# A nanobody against a DUF3598 family protein

The target was a DUF3598 family protein from Acidobacteriota, or possibly one domain of it.

Target sequence: MIYFQNCYKIITNSEVKVMSDAIKAKLEEFPVFARHMGVWEGTYTRMDARTGEILDRHRSRLTCKILEDGSYWQQNEYFWDDGKTEVKVFPGEFKDGALRFDNERLKGDAFEVDQNTIVLTWVNKHEPNVRYAEIITLESDTHRSRVWQHFESGEFAKITVIDERRVS

Starting nanobody, numbered sequentially rather than by an antibody scheme: QVQLQESGGGLVQAGGSLRLSCAASGSISRIDLMGWYRQAPGKQRELVAVIYEKYIEYADSVKGRFTISRDNAKNTVYLQMDSLRPEDTAVYYCNADIYGYDDSYYWGQGTQVTVSS

The two are predicted to dock like this:
């Protein structure tokens, strides 16, 4: 049977219309965050900040997207070699030139600081006396690194190094 | 501690519906996130749906057919599964992330859903 030669897909306004005007506006306003949207897989390595001892290592799958209302959604799936798994979510809001988190669990702010770099600080409200500083760097559109500094009672206690590749 | 108990699984013909329930019990101060995962034979466990505060997300394969909802008074999450397909056949697992002194992430034991063609 002859396949239709003119069935090529022209990306039309109706196909792009799955993406709301709010999503488009946020992608244009936040071009560095826009390059982070999609799915990333990688490895987290947590180390003692003073000795370099590896305290934990796990694999990850992160889904980062802007929802139809313009808000931010991030889902982190974690996998350990012994079969343990976890899911964490990070809903946020683009407001006043930053991505902001302020919910039952998280408070934090993330800023685009150059064309490849995001810096953020955050706390988990259920971890008293702990705060985090994080740098996220795009090495390319398909490869990024992230580094967390963990501060416990004001002291730099742990570092988490994260290496991720885009899978979609 | 905390236990999650799924119910509502079973055998259903393609095109049919099932409603899964997962009740959390035990020493519960607050439930942050609840979700549903599934694992088909020989496949990795995959996310189906999560609910976190006012936010809901679904796997692309179930959008428009499955609906997650939550009753906070009962510490129960539901998964309404409509327009079921044979590829939805799997063990469905409930999970919860619950605030506590030792931080806790809990899984239920699973409930079998079988969709016959």
């Amino acid at each position: 049977m002859i396949y239709f030669q003119n069935c090529y897909k022209i990306i039309t306004n109706s196909e792009v219309k799955v993406m709301s005007d709010a999503i488009k506006a946020k992608l244009e306003e936040f071009p560095v965050f826009a390059r982070h949207m999609g799915v990333w897989e990688g490895t987290y390595t947590r180390m003692d900040a003073r000795t370099g001892e590896i305290l934990d290592r796990h694999r990850s799958r992160l889904t980062c997207k802007i929802l139809e209302d313009g808000s931010y959604w991030q889902q982190n799936e974690y996998f350990w070699d012994d079969g343990k798994t976890e899911v964490k979510v990070f809903p946020g809001e683009f407001k006043d030139g930053a991505l902001r988190f302020d919910n039952e669990r998280l408070k934090g702010d993330a800023f685009e600081v150059d064309q490849n770099t995001i810096v953020l600080t955050w706390v988990n409200k259920h971890e008293p006396n702990v705060r985090y500083a994080e740098i996220i760097t795009l090495e390319s559109d398909t490869h990024r690194s992230r580094v967390w500094q963990h501060f416990e009672s004001g002291e730099f206690a742990k570092i988490t190094v994260i290496d991720e590749r885009r899978v979609s | 501690q905390v236990q999650l108990q799924e119910s509502g699984g079973g055998l259903v013909q393609a095109g049919g519906s099932l409603r899964l329930s997962c009740a959390a019990s035990g020493s519960i101060s607050r439930i942050d996130l609840m979700g549903w995962y599934r694992q088909a034979p020989g496949k990795q466990r995959e996310l189906v749906a999560v609910i976190y505060e006012k936010y809901i997300e679904y796997a692309d394969s179930v959008k428009g057919r499955f609906t997650i909802s939550r009753d906070n008074a009962k510490n129960t999450v539901y998964l309404q599964m409509d327009s079921l397909r044979p590829e939805d056949t799997a063990v469905y697992y409930c999970n919860a992330d619950i605030y506590g002194y030792d931080d806790s992430y809990y899984w239920g034991q699973g409930t079998q859903v079988t969709v016959s063609s």

Nothing was measured at the bench, so every structure and outcome here is a computed prediction.

## 1. Y52N

We began in the nanobody's CDR2, where Y52 rested against the target's V89 and P91 and hydrogen-bonded to N103. The first candidate put asparagine there.

The mutation was predicted to weaken binding severely, and the model could no longer place the nanobody with confidence. Asparagine can still form hydrogen bonds, but it probably made a poor neighbor for the nonpolar valine and proline.

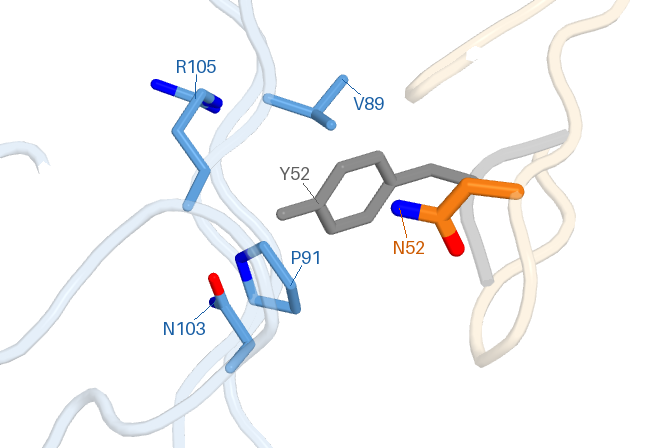
Y52N, laid onto the earlier design's pose near target V89, P91 and N103, with the old side chain gray, the new one orange and target residues blue. Each close-up shows one of several predicted models, with close polar atoms joined by dashes; a bond that most other predictions lack is treated as absent in the text.

## 2. Y105H

Over in CDR3, the binder's Y105 lay against target E86 and V87 and made a hydrogen bond to the V87 backbone. This candidate exchanged it for histidine.

The calculation strongly disfavored the exchange and gave no reliable complex. Histidine keeps a ring, but a smaller, more polar one, which may have been unable to both cover V87 and reach its backbone.

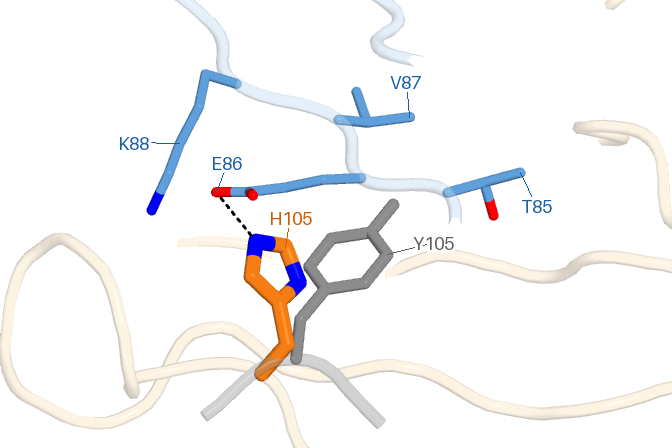
Y105H beside target E86, V87 and K88.

## 3. D97L

Also in CDR3, D97 formed a salt bridge with the target's K88. Here it became leucine, similar in shape but uncharged.

Predicted binding suffered badly, and the nanobody's position became uncertain. Leucine cannot pair with lysine's charge, so the likely cost was a greasy side chain where this positive part of the target had found a partner.

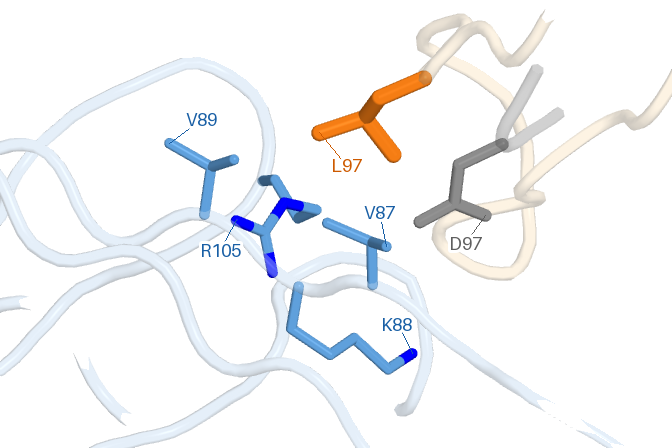
D97L near target K88 and R105.

## 4. Y105R

Next, arginine took the place of the binder's Y105, the ring lying on target E86 and V87.

This was predicted to be highly deleterious, with no trustworthy binding arrangement. You might have expected arginine to pair with E86. Any such attraction apparently could not replace the fit of tyrosine along the strand.

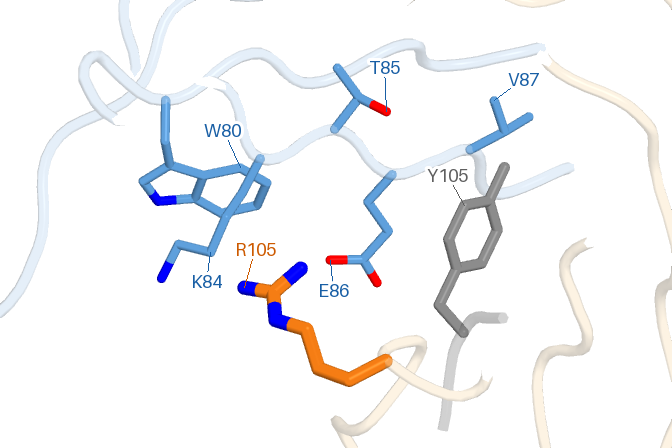
Y105R next to target T85, E86 and V87.

## 5. L33G+Y105F

This candidate made two mutations together. It removed the side chain of L33 in CDR1, which touched target V89, and took the hydroxyl off Y105, which contacted E86 and V87.

The pair was predicted to impair binding greatly, and the model settled on no convincing pose. Glycine may have uncovered V89 or loosened the loop, and phenylalanine may have lost the hydrogen bond to the V87 backbone. We could not separate those possibilities.

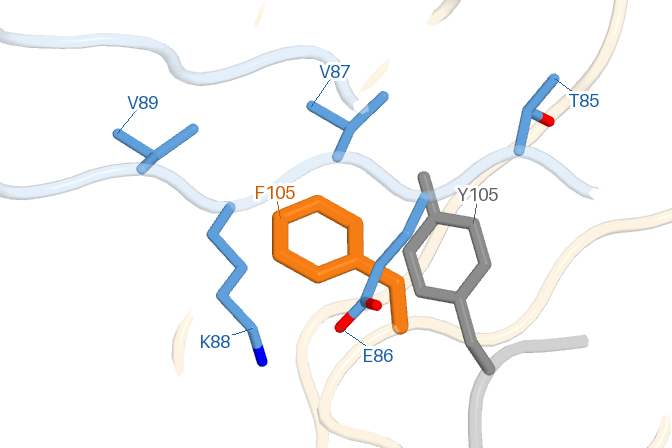
Y105F, one of the two mutations, with target E86, V87 and V89.

## 6. Y99E

Y99, in the binder's CDR3, leaned on the target's R105 and H126. Glutamate replaced its ring with a negative charge.

The mutation was predicted to be neutral, so the starting design remained the running best. E99 only grazed H126 and made no salt bridge with R105. Elsewhere, binder Y52 gained packing against N103, and binder W107 hydrogen-bonded to the backbone of target T85. Either the ring contributed little, or these gains offset its loss.

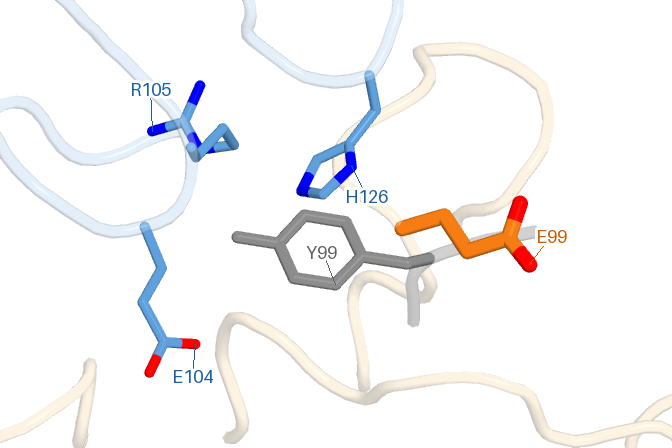
Y99E near target E104, R105 and H126.

## 7. E53R

In CDR2, E53 only brushed the target's N103 and E104. This candidate reversed its charge with arginine.

The calculation disfavored the reversal and left the docking in doubt. The contacts did not explain this, since a positive charge near E104 looks reasonable. Repulsion from the target's nearby R105 was one possibility.

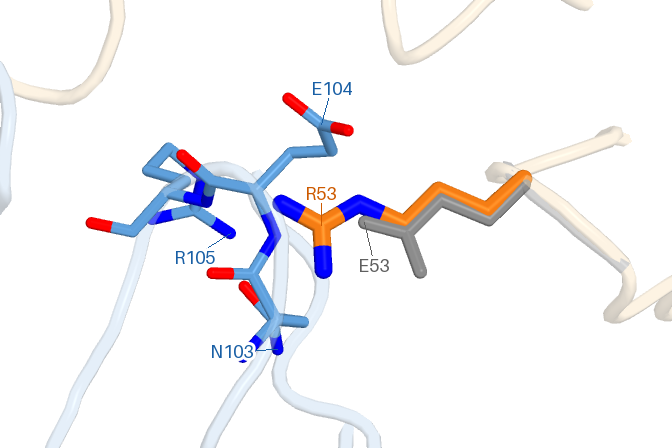
E53R, laid onto the earlier design's pose, by target N103, E104 and R105.

## 8. Y105D

We returned to the binder's Y105, with its packing on target E86 and V87 and its backbone hydrogen bond. This time it became aspartate.

A large loss of binding was predicted, and no dependable pose emerged. Aspartate is short, offers V87 little nonpolar surface and would bring a like charge toward E86. Any of these could have contributed.

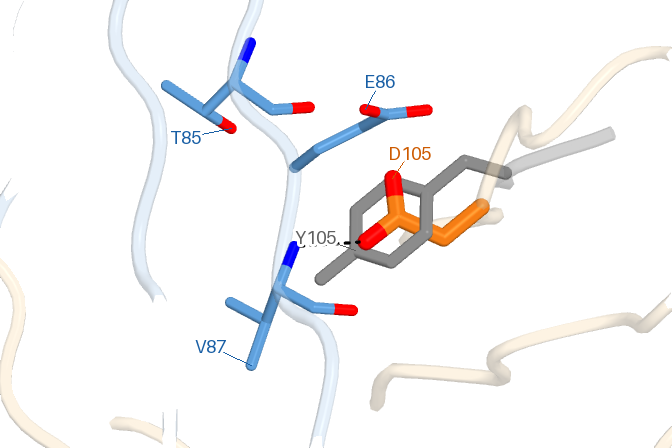
Y105D alongside target T85, E86 and V87.

## 9. Y99L

Leucine was the next substitute for binder Y99, whose ring met target R105 and H126.

Predicted binding stayed about the same, and the running best did not change. L99 kept contact with H126 but let go of R105. With both a charged and a nonpolar replacement tolerated, this position seemed to carry little of the interface.

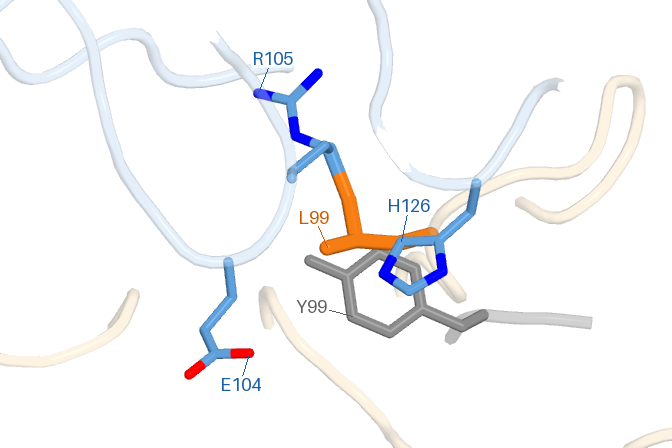
Y99L near target R105 and H126.

## 10. Y105V

Valine then offered a small, nonpolar alternative to the binder's Y105 on target E86 and V87.

It was heavily disfavored by the calculation, which could not position the nanobody reliably. Histidine, arginine, aspartate and valine had now each fared poorly here. The simplest inference was that the site needed tyrosine's combination of reach, flat surface and hydrogen bonding.

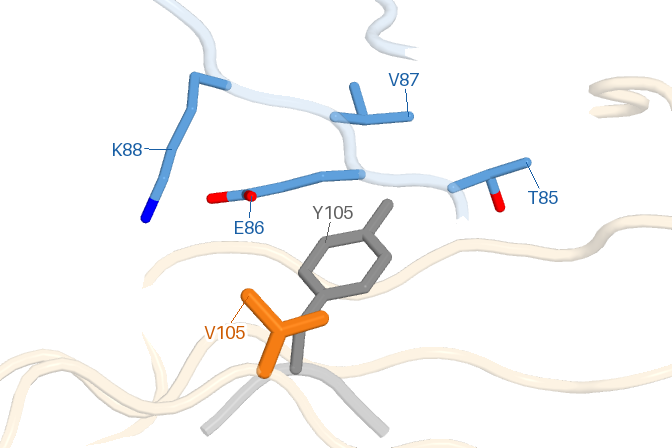
Y105V facing target E86, V87 and K88.

## 11. Y55R

Back in CDR2, Y55 packed against the target's W73 and P91. The candidate replaced it with arginine.

This mutation was predicted to weaken binding, and the modelled complex became unreliable. Tryptophan and proline both present rings that pack well with an aromatic side chain. A flexible, charged arginine probably covered them less well.

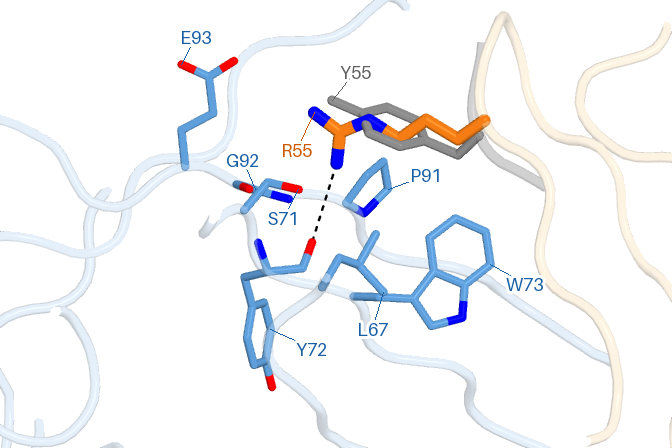
Y55R among target W73, P91 and E93.

## 12. Y52V

Valine now went in at binder position 52, where tyrosine touched target V89 and P91 and hydrogen-bonded to N103.

The mutation was predicted to improve binding, and this candidate became the running best. V52 kept only the V89 contact, but other binder residues gained packing: D32 on target R105, L33 on V87 and V50 on V89.

Compare that with asparagine. Both replacements were smaller than tyrosine, but only valine was nonpolar. The site seemed to value hydrophobic contact over the hydrogen bond, and less bulk may have let the neighbors settle closer.

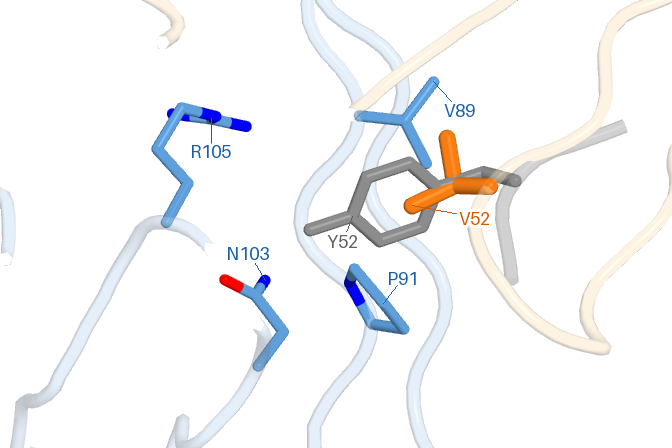
Y52V with target V89, P91 and N103.

## 13. E57N

On the Y52V background, CDR2's E57 lay against target K65 and W73 and formed a salt bridge with K65. Asparagine shortened the side chain and removed its charge.

The calculation favored this candidate, making Y52V+E57N the running best. N57 hydrogen-bonded to K65 and stayed against W73. Nearby, binder K54 gained a salt bridge with target E93, while Y55 hydrogen-bonded to E93 and touched S71. The binder gave up the contacts of L33 with V87, V50 with V89 and W107 with T85.

A neutral hydrogen bond apparently sufficed for K65, and the shorter side chain may have let CDR2 lean toward E93.

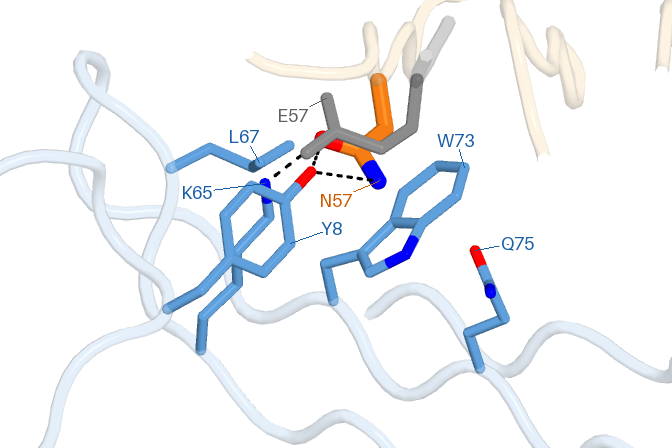
E57N beside target K65, L67 and W73.

## 14. D32Y+Y99V

In the running best, CDR1's D32 packed against target R105 and formed a salt bridge with it. CDR3's Y99 now touched E104, R105 and H126, with a hydrogen bond to E104. This candidate put tyrosine at 32 and valine at 99.

Together, the mutations were predicted to strengthen binding, and both joined the running best. The pose shifted. Y32 spread across target N103, E104 and R105 and hydrogen-bonded to the V89 backbone, while V99 barely reached E104 and R105. Binder V52 gained contact with W73, and N57 with K65 and L67. Binder Y37 left V87, Y105 left E86, and D97 lost its salt bridge to K88.

Tyrosine at 32 plausibly helped by linking the target's loop to its strand, but neither mutation was tested alone.

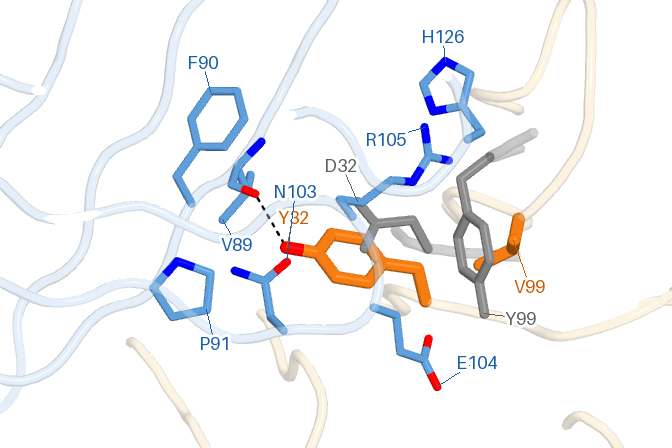
D32Y+Y99V with target V89, N103, E104, R105 and H126.

## 15. Y32I+I98S

Binder Y32 lay along target N103, E104 and R105 and hydrogen-bonded to the V89 backbone. In CDR3, I98 used its own backbone to hydrogen-bond to R105. These became isoleucine and serine, respectively.

The combination was predicted to impair binding, so the running best stood. S98 preserved the backbone bond. I32 still touched E104 and R105 but lost N103 and the bond to V89. Binder Y37, E53 and D97 gained packing on V87, E104 and K88, respectively. However, R30 lost its salt bridge to E104, V52 left W73, and N57 no longer packed on K65.

Losing tyrosine's reach and hydroxyl was a plausible cause, though serine might also have changed the shape of CDR3.

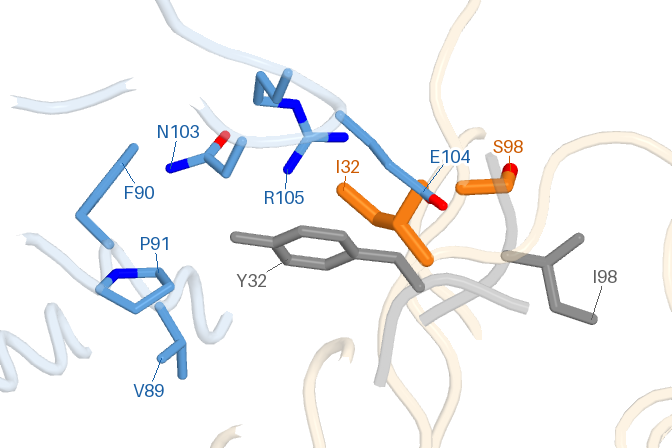
Y32I+I98S near target V89, N103, E104 and R105.

## What the predictions favored

The best design overall was candidate 14, carrying D32Y+Y52V+E57N+Y99V. It was predicted to bind far better than the starting nanobody, with moderate confidence in the modelled interface.

Final sequence: QVQLQESGGGLVQAGGSLRLSCAASGSISRIYLMGWYRQAPGKQRELVAVIVEKYINYADSVKGRFTISRDNAKNTVYLQMDSLRPEDTAVYYCNADIVGYDDSYYWGQGTQVTVSS

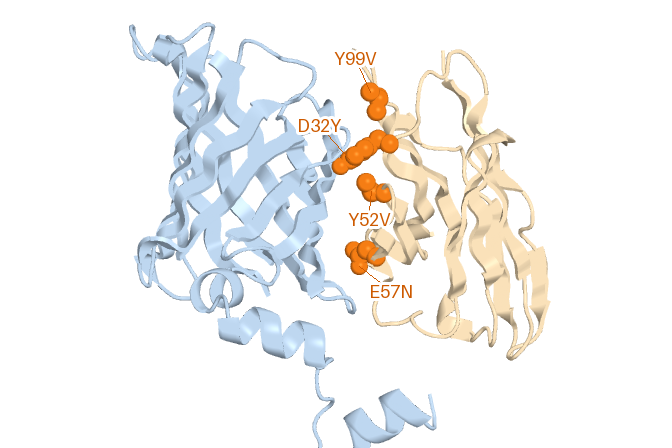
The whole final complex, with the target pale blue, the binder pale orange and side chains that differ from the start as orange spheres.

Along the target's strands, the predictions favored nonpolar cover for W73, V87, V89 and P91. The binder supplied it with L33, V50, a compact valine at 52 and tyrosines at 55 and 105. Neutral asparagine at 57 suited target K65, and binder K54 and Y55 made polar contacts with E93.

At the target's N103–R105 loop, the favored design placed tyrosine at binder position 32, though the evidence came only from paired mutations. Binder R30 paired with E104, and the acidic D97 ended up paired with R105. Position 99 appeared permissive.

The predictions argued against replacing the binder's Y105, and against asparagine at 52, leucine at 97 or arginine at 53 or 55. Overall, they favored well-fitted packing with hydrogen bonds around it, even at the price of some of the original salt bridges.